The target was GvpU, a gas vesicle accessory protein from Bacillaceae.

Target sequence: MSEETNELKYFEGKYIERDIYLNTIIALIEHKEIQLEIGITLNVGGAIISGTAISRKKYLEGIVNAVSGEDSSVAKLFGEIYGNFLEMEEDSEEETAAPPDYNFIHLKNVQIFGVNQEPISLNGNYWRGKLSAVDGYTIGNMEL

Starting minibinder: SISITLHIRWEDGEIKVDVESPRGIVLVDKDARRKFKDLGFSEKEIDLILDVVEIVVAIARANQ

Folding the sequences together gives this model.
């Protein structure tokens, strides 16, 4: 009983409402032996967000690649900042290392569905959101 | 390591899974192992892919 109580207090102090099934999907995506991507549809604050769930590493690579084609001082700064994050991610990776704490979900090829509006497509862009903010999800992409 | 994208869809009440990889796309059916072998995947790689597919399908069914 006390061991279960301590485990619950730990989760309450961090991420009390995280879904175990969604956590498993994230763990598979972040697993080092396989680079999994999977179509997923999320409900976040009433918005329906459809996209391909990808690893944090692929998200960082995508941001770096997206800004590398821009010719502005702001884009160059973002590329340097995100490139440093990618280097830190790669330097800390070990095949036997414990998985990091997964607090976010990263998407590519995102479509956002709202009430009484045409879907918004984030072509060529990425989306990142807190797992604690996901109200619901289903496996697979929404097709209209 | 291997890189795959799972495309999950529902057709006639059944879950259909397409595994996309740089070597090609495989519909996961009774012939999937043979198709993966034809694309050059090792038995250990195929075992890992199919294990991941089973987990994701189980989660998808649990959400129904």
């Amino acid at each position: 009983m006390s061991e279960e109580t301590n485990e619950l207090k730990y989760f309450e102090g961090k991420y009390i409402e995280r879904d175990i099934y969604l956590n498993t999907i994230i763990a598979l995506i972040e697993h080092k032996e396989i680079q999994l991507e999977i179509g997923i549809t999320l409900n976040v604050g009433g918005a329906i967000i459809s996209g391909t769930a990808i690893s944090r590493k692929k998200y960082l690579e995508g941001i770096v690649n997206a800004v590398s084609g821009e010719d502005s001082s702001v884009a160059k700064l973002f590329g340097e900042i995100y490139g440093n994050f990618l280097e830190m991610e790669e330097d800390s990776e070990e095949e036997t290392a414990a998985p990091p704490d997964y607090n976010f979900i990263h998407l590519k090829n995102v479509q956002i569905f709202g009430v009484n509006q045409e879907p918004i497509s984030l072509n060529g862009n990425y989306w990142r959101g807190k797992l604690s903010a996901v109200d619901g999800y289903t496996i697979g992409n929404m097709e209209l | 390591s291997i890189s795959i994208t799972l495309h999950i869809r529902w057709e006639d009440g059944e879950i259909k899974v397409d595994v996309e990889s740089p070597r090609g796309i495989v519909l996961v059916d009774k012939d999937a192992r043979r198709k993966f072998k034809d694309l050059g995947f090792s038995e250990k790689e195929i075992d890992l892919i199919l294990d991941v597919v089973e987990i994701v399908v189980a989660i998808a069914r649990a959400n129904q």

Every structure and outcome described here was computed, with no measured affinity behind it.

Round 1 swapped N to V at position 63, in the binder's second helix, where the asparagine had rested against target Y137. Predicted affinity rose, and the variant became the baseline. V63 kept that contact and added target Y21, while binder V56 settled against target I25. A nonpolar side chain probably suited the two aromatic rings better than a polar amide did.

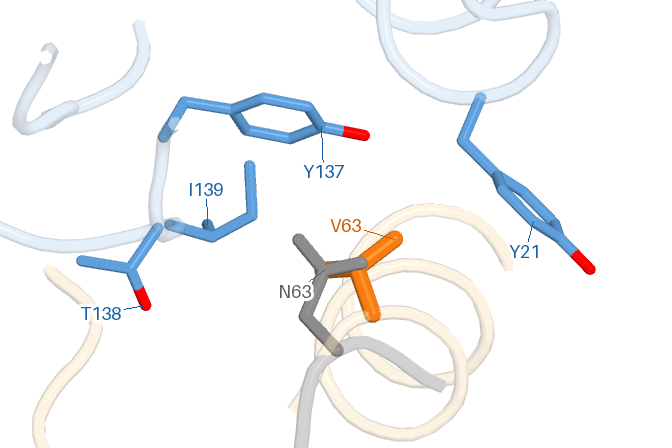
N to V at position 63, with the old side chain gray, the new one orange, and target Y21, Y137, T138 and I139 blue. These views use one predicted model apiece and draw its polar contacts as dashes; the text goes by what most predictions agree on, which may be fewer bonds.

Round 2 combined I to T at position 8 with I to P at position 15. In the binder's first strand, I8 had touched target I139; I15, in the second, had no lasting target contact. The calculation favored the pair, and both swaps were kept. T8 still met I139, P15 made no stable contact, and binder V56 lost its packing with target I25 and I38. These contacts did not explain the gain, and neither swap could be credited alone.

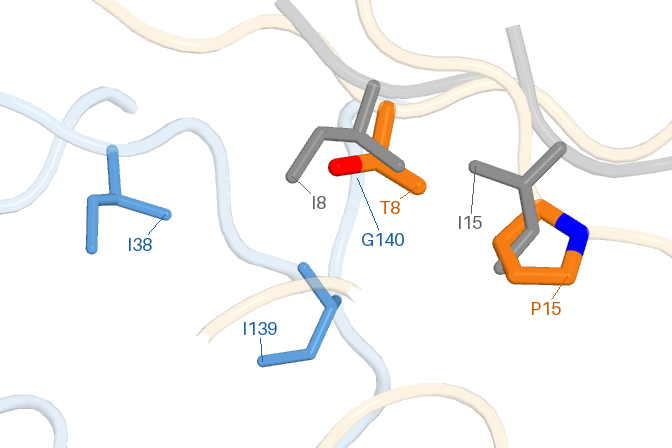
I to T at position 8 and I to P at position 15, with target I38, I139 and G140.

Round 3 tried I to V at position 4 and A to S at position 62. In the first strand, I4 had lain against target I34 and L36 and made backbone hydrogen bonds with target Q35 and E37. In the second helix, A62 had touched target Y21. The variant was a poorer predicted binder and was dropped. V4 kept the backbone bonds and I34 but no longer reached L36, while S62 still met Y21. Either the shorter strand side chain or the added polarity on the helix could have been responsible.

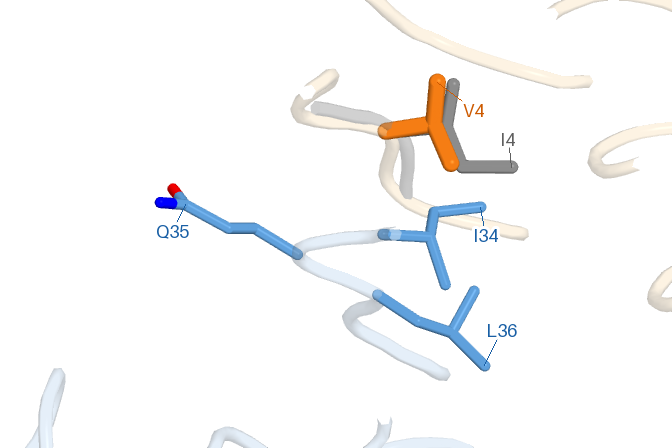
I to V at position 4, beside target I34, Q35 and L36.

Round 4 again swapped I to V at position 4, the residue lying on target I34 and L36, now with A to P at position 62, beside target Y21. Predicted affinity fell sharply, so the baseline stood. The binder could not be placed reliably on the target, leaving no contacts to interpret. Since V4 was shared with the previous round, the extra damage pointed to proline, which lacks a backbone amide hydrogen and may have distorted the helix.

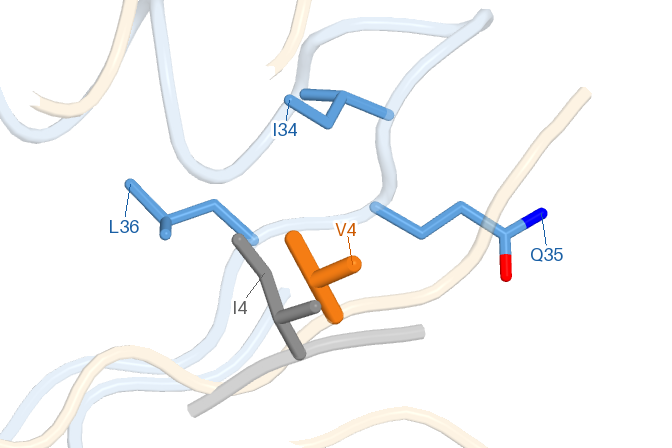
I to V at position 4, shown with target I34, Q35 and L36.

Round 5 paired W to Y at position 10 with K to V at position 16. W10, in the first strand, had hydrogen bonded to the backbone of target I139, whereas K16, in the second, had no persistent target contact. Predicted affinity was much higher, and both swaps entered the baseline. Y10 made the hydrogen bond and also nestled against I139, and binder L6 gained contact with target I38. Tyrosine plausibly fitted its ring and its donor group to the site at once. V16 did not engage the target, but valine suits strands and may have helped the fold.

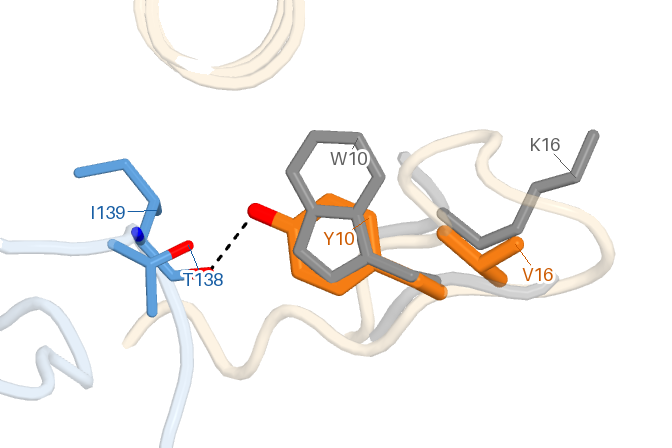
W to Y at position 10 and K to V at position 16, with target T138 and I139.

Round 6 swapped S to D at position 3 and Y to F at position 10. S3 had only grazed target Q35 and K58, while Y10 had both bonded to and leaned on target I139. The calculation strongly disfavored the variant, which was discarded. D3 met Q35 and formed a salt bridge with K58, but F10 merely brushed target T138 and I139, and binder L6 lost target I38. Phenylalanine lacks tyrosine's hydroxyl, and the new charge pair evidently did not make up for the losses.

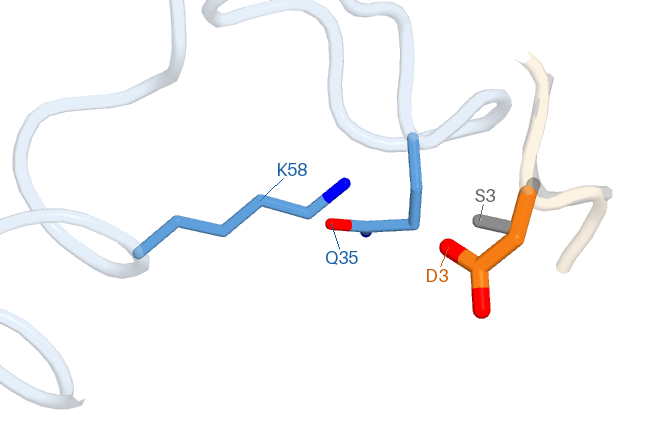
S to D at position 3, with target Q35 and K58.

Round 7 made a single swap, Y to R at position 10, replacing the ring and hydroxyl that had engaged target I139. Predicted affinity fell steeply, and tyrosine stayed. R10 found no lasting contact with the target. Arginine has several hydrogen bond donors, so a donor alone was apparently insufficient; the site seemed to need one held in place by a ring that could also cover a nonpolar surface.

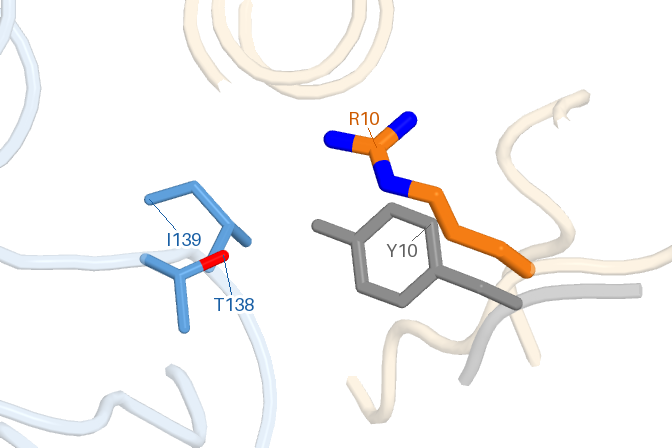
Y to R at position 10, with target T138 and I139.

Round 8 joined Y to F at position 10 with I to V at position 25. Y10 had held target I139, while the binder's own I25, in its third strand, had no regular target contact. Predicted affinity was lower, and neither swap was kept. F10 again only skimmed target T138 and I139, and binder L6 again lost target I38. The missing hydroxyl was the likeliest cause, although an effect of V25 on the fold could not be excluded.

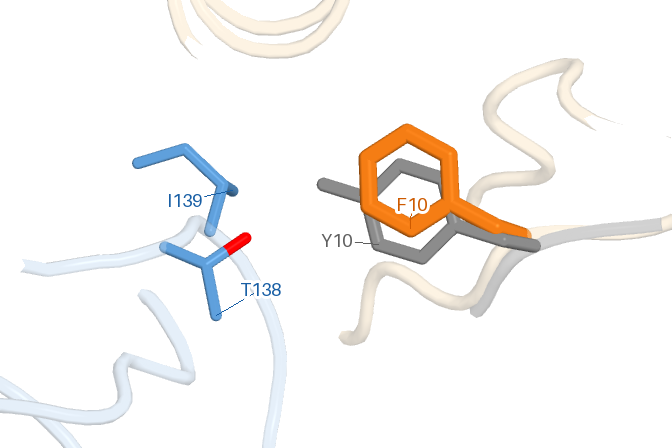
Y to F at position 10, near target T138 and I139.

Round 9 altered the second helix with V to L at position 56 and V to E at position 63. V56 had made glancing contact with target I25, L28, I38 and I139, and V63 had sat against target Y21 and Y137. The swaps were predicted to destabilize the complex greatly and were rejected. L56 now pressed on I38 and I139, and binder I59 also reached I139. E63 touched and hydrogen bonded to Y137 but lost Y21. A charge in this largely nonpolar patch may have been costly, or the larger leucine may have crowded the interface.

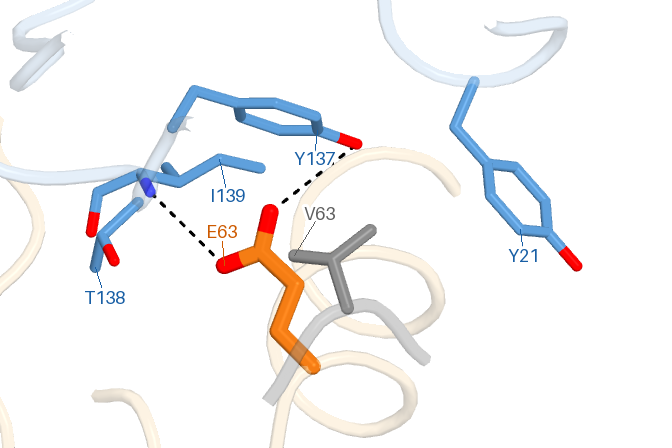
V to E at position 63, with target Y21, Y137, T138 and I139.

Round 10 swapped I to F at position 2 and L to I at position 48. I2, in a loop, had touched target I34 and paired its backbone with target Q35; L48, in the second helix, had covered target E33 and I34. This was a much poorer predicted binder, and the baseline held. F2 kept the old contacts and binder S3 gained a hydrogen bond to the Q35 backbone, but I48 scarcely reached its partners and binder L6 lost target I38. Isoleucine branches closer to the backbone than leucine, which may have loosened the packing, though F2 could also have contributed.

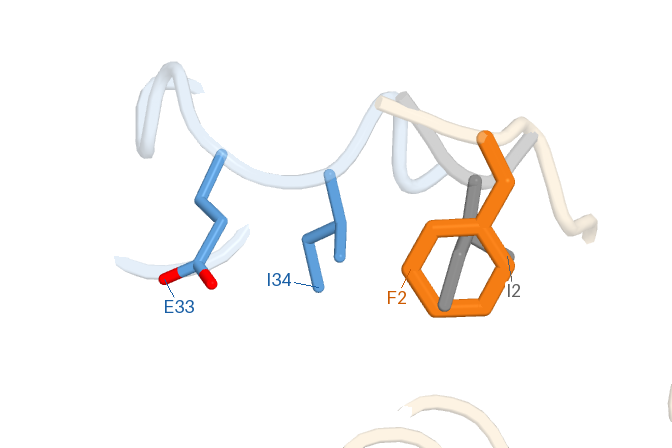
I to F at position 2, with target E33 and I34.

Round 11 tested Y to W at position 10, the partner of target I139, together with L to T at position 48, the partner of target E33 and I34. Predicted affinity was far lower, and both were set aside. W10 made only faint contact with I139, as did T48 with I34. Binder I2 also lost target I34, and binder L6 lost target I38. The reversal at position 10 agreed with round 5, but the small, polar threonine probably weakened a second part of the interface too.

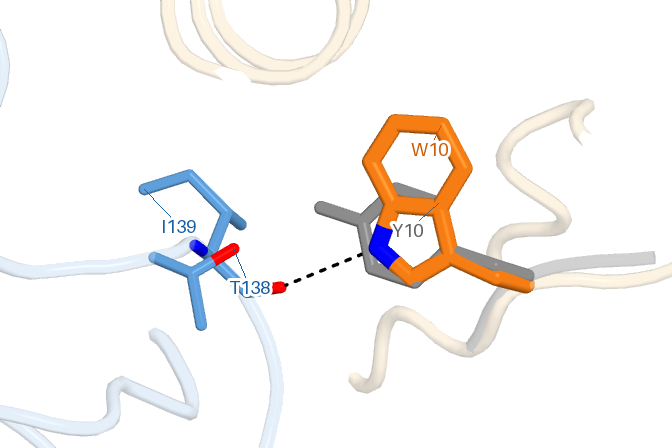
Y to W at position 10, with target T138 and I139.

Round 12 brought L to A at position 6 and A to I at position 62. L6 had lain on target L36 and I38, with backbone hydrogen bonds to target E37 and G39, and A62 had met target Y21. The calculation disfavored the pair, leaving the baseline unchanged. A6 retained the backbone bonds but neither side chain contact, and I62 gained no partner beyond Y21. Strand pairing seemed to need nonpolar packing alongside it, although the two swaps were not separated.

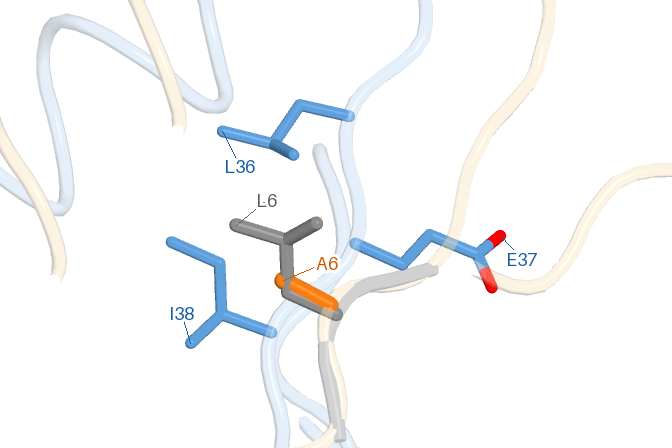
L to A at position 6, with target L36, E37 and I38.

Round 13 combined Y to F at position 10, where tyrosine had gripped target I139, with V to Q at position 63, where valine had spanned target Y21 and Y137. A large fall in predicted affinity ruled the variant out. F10 hardly met I139, and binder L6 lost target I38. Q63 touched Y137 and hydrogen bonded to the backbones of Y137 and I139, but gave up Y21. The new polar bonds apparently could not replace what was lost at the two positions.

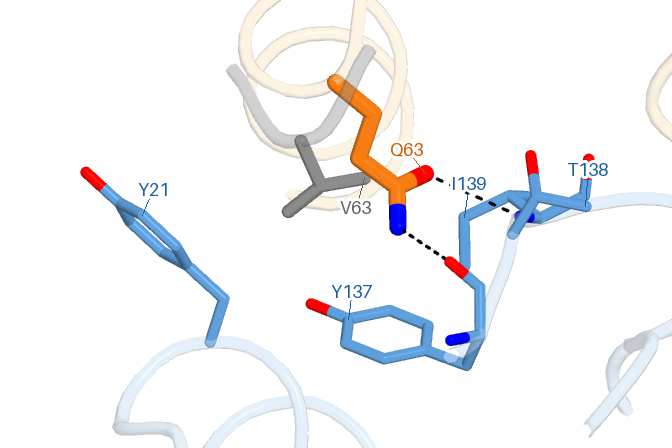
V to Q at position 63, with target Y21, Y137, T138 and I139.

Round 14 swapped A to L at position 62 and V to W at position 63. Both old residues had touched target Y21, and V63 had also touched target Y137. Predicted affinity fell, and the baseline remained. L62 stayed on Y21, while W63 lay against Y137 and hydrogen bonded to it. Like glutamate and glutamine, tryptophan lost Y21, suggesting that a fit to both rings mattered more than bulk or an added bond. The share due to L62 was unknown.

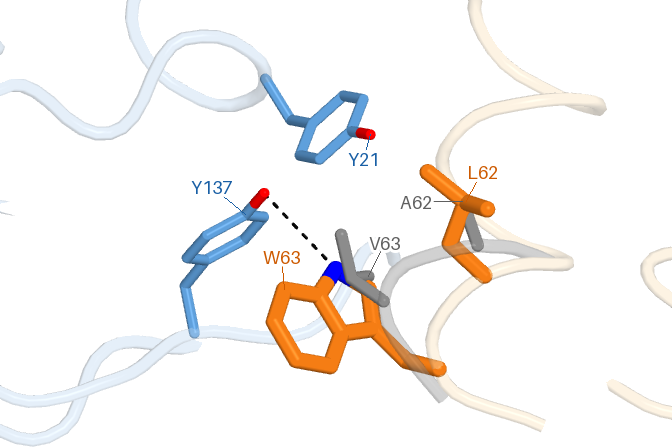
V to W at position 63 and A to L at position 62, with target Y21 and Y137.

Round 15 paired L to M at position 6 with Y to F at position 10. The leucine had contacted target L36 and I38, and the tyrosine target I139. The result was a far poorer predicted binder and was not carried forward. M6 kept L36 and its backbone bonds but lacked I38, and F10 only grazed target T138 and I139. The I38 contact had also vanished in the other F10 variants, so its loss could not be pinned on methionine. The absent hydroxyl was the common thread.

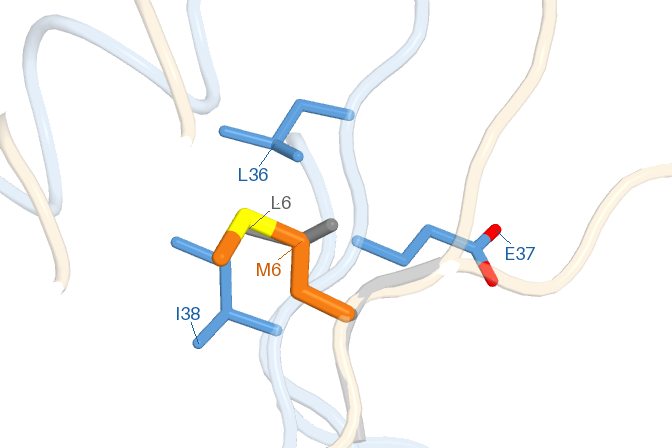
L to M at position 6, with target L36, E37 and I38.

Round 16 introduced L to F at position 6 and L to Y at position 48. L6 had rested on target L36 and I38, and L48 on target E33 and I34. The calculation heavily disfavored these swaps, and both leucines stayed. No trustworthy bound arrangement emerged, so contacts offered no explanation. One or both rings may have been too bulky for the space the leucines had filled.

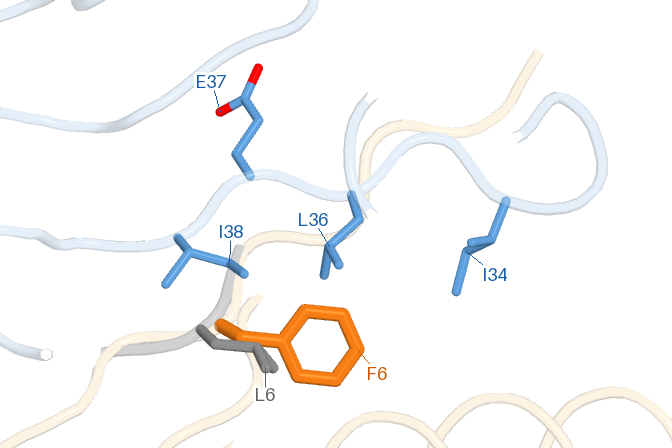
L to F at position 6, with the variant overlaid on the baseline's pose beside target I34, L36, E37 and I38.

Round 17 swapped only A to V at position 60, where the second helix had met target I139. It was predicted to destabilize the complex severely, and alanine was retained. V60 still touched I139, but contacts shifted widely. Binder Y10 lost its hydrogen bond to target I139, binder L6 its backbone bond to target G39, and binder I2 its packing with target I34. New hydrogen bonds joined binder I2 and S3 to target E33 and K58, respectively, and binder V52 reached target L28. The extra methyl groups probably acted as a wedge that displaced the binder.

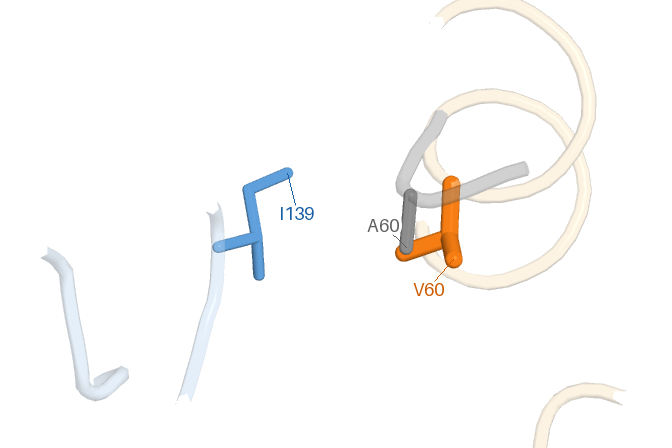
A to V at position 60, beside target I139.

Round 18 swapped V to I at position 63, where valine had touched target Y21 and Y137. Predicted affinity was essentially unchanged, and the baseline kept valine. I63 met the same two rings, suggesting that the site tolerated one more carbon on a branched, nonpolar side chain without rewarding it.

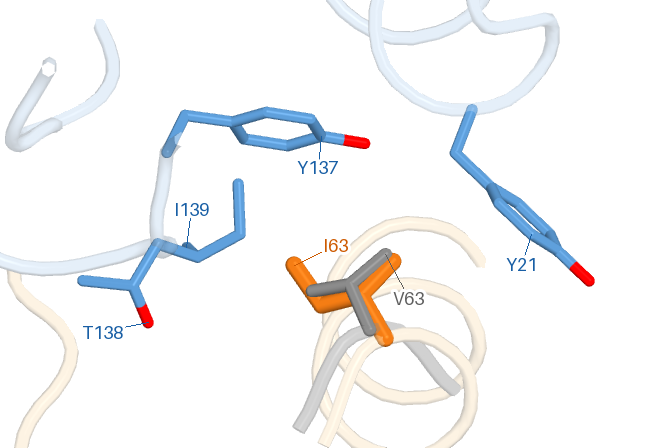
V to I at position 63, with target Y21, Y137, T138 and I139.

The best design overall was the baseline set in round 5, a far better predicted binder than the start, with a confidently modelled interface. It carried I to T at position 8, W to Y at position 10, I to P at position 15, K to V at position 16 and N to V at position 63.

Final sequence: SISITLHTRYEDGEPVVDVESPRGIVLVDKDARRKFKDLGFSEKEIDLILDVVEIVVAIARAVQ

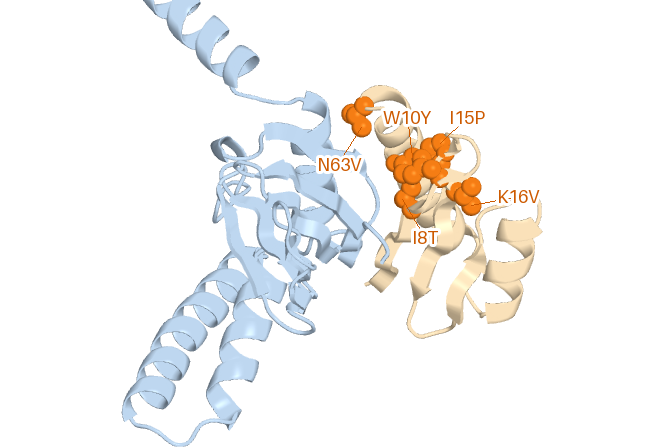
The final complex, with the target pale blue, the binder pale orange, and side chains that differ from the start as orange spheres.

Taken together, the predictions favored a binder that paired its backbone with target Q35, E37 and G39 and covered the neighboring nonpolar surface with aliphatic side chains. Binder I2, I4, L6, L48 and V52 did this across target I34, L36 and I38. At binder position 10 they favored tyrosine, which both packed against target I139 and hydrogen bonded to its backbone. Along the second helix, binder I55 and I59, which were never varied, covered target Y21, T24, I25 and L28. The calculation preferred a small alanine at position 60, and valine or isoleucine at 63 to reach both target Y21 and Y137; no variant replacing alanine at 62 did better.

The clearest things to avoid, from single swaps, were arginine at binder position 10 and added bulk at 60. Paired swaps also argued, less directly, against phenylalanine at 10, shorter side chains at 4 and 6, replacements for leucine at 6 and 48, proline at 62, and polar or very large residues at 63. The predictions did not favor new hydrogen bonds or salt bridges when they came at the expense of the close nonpolar fit or the tyrosine's hold on target I139.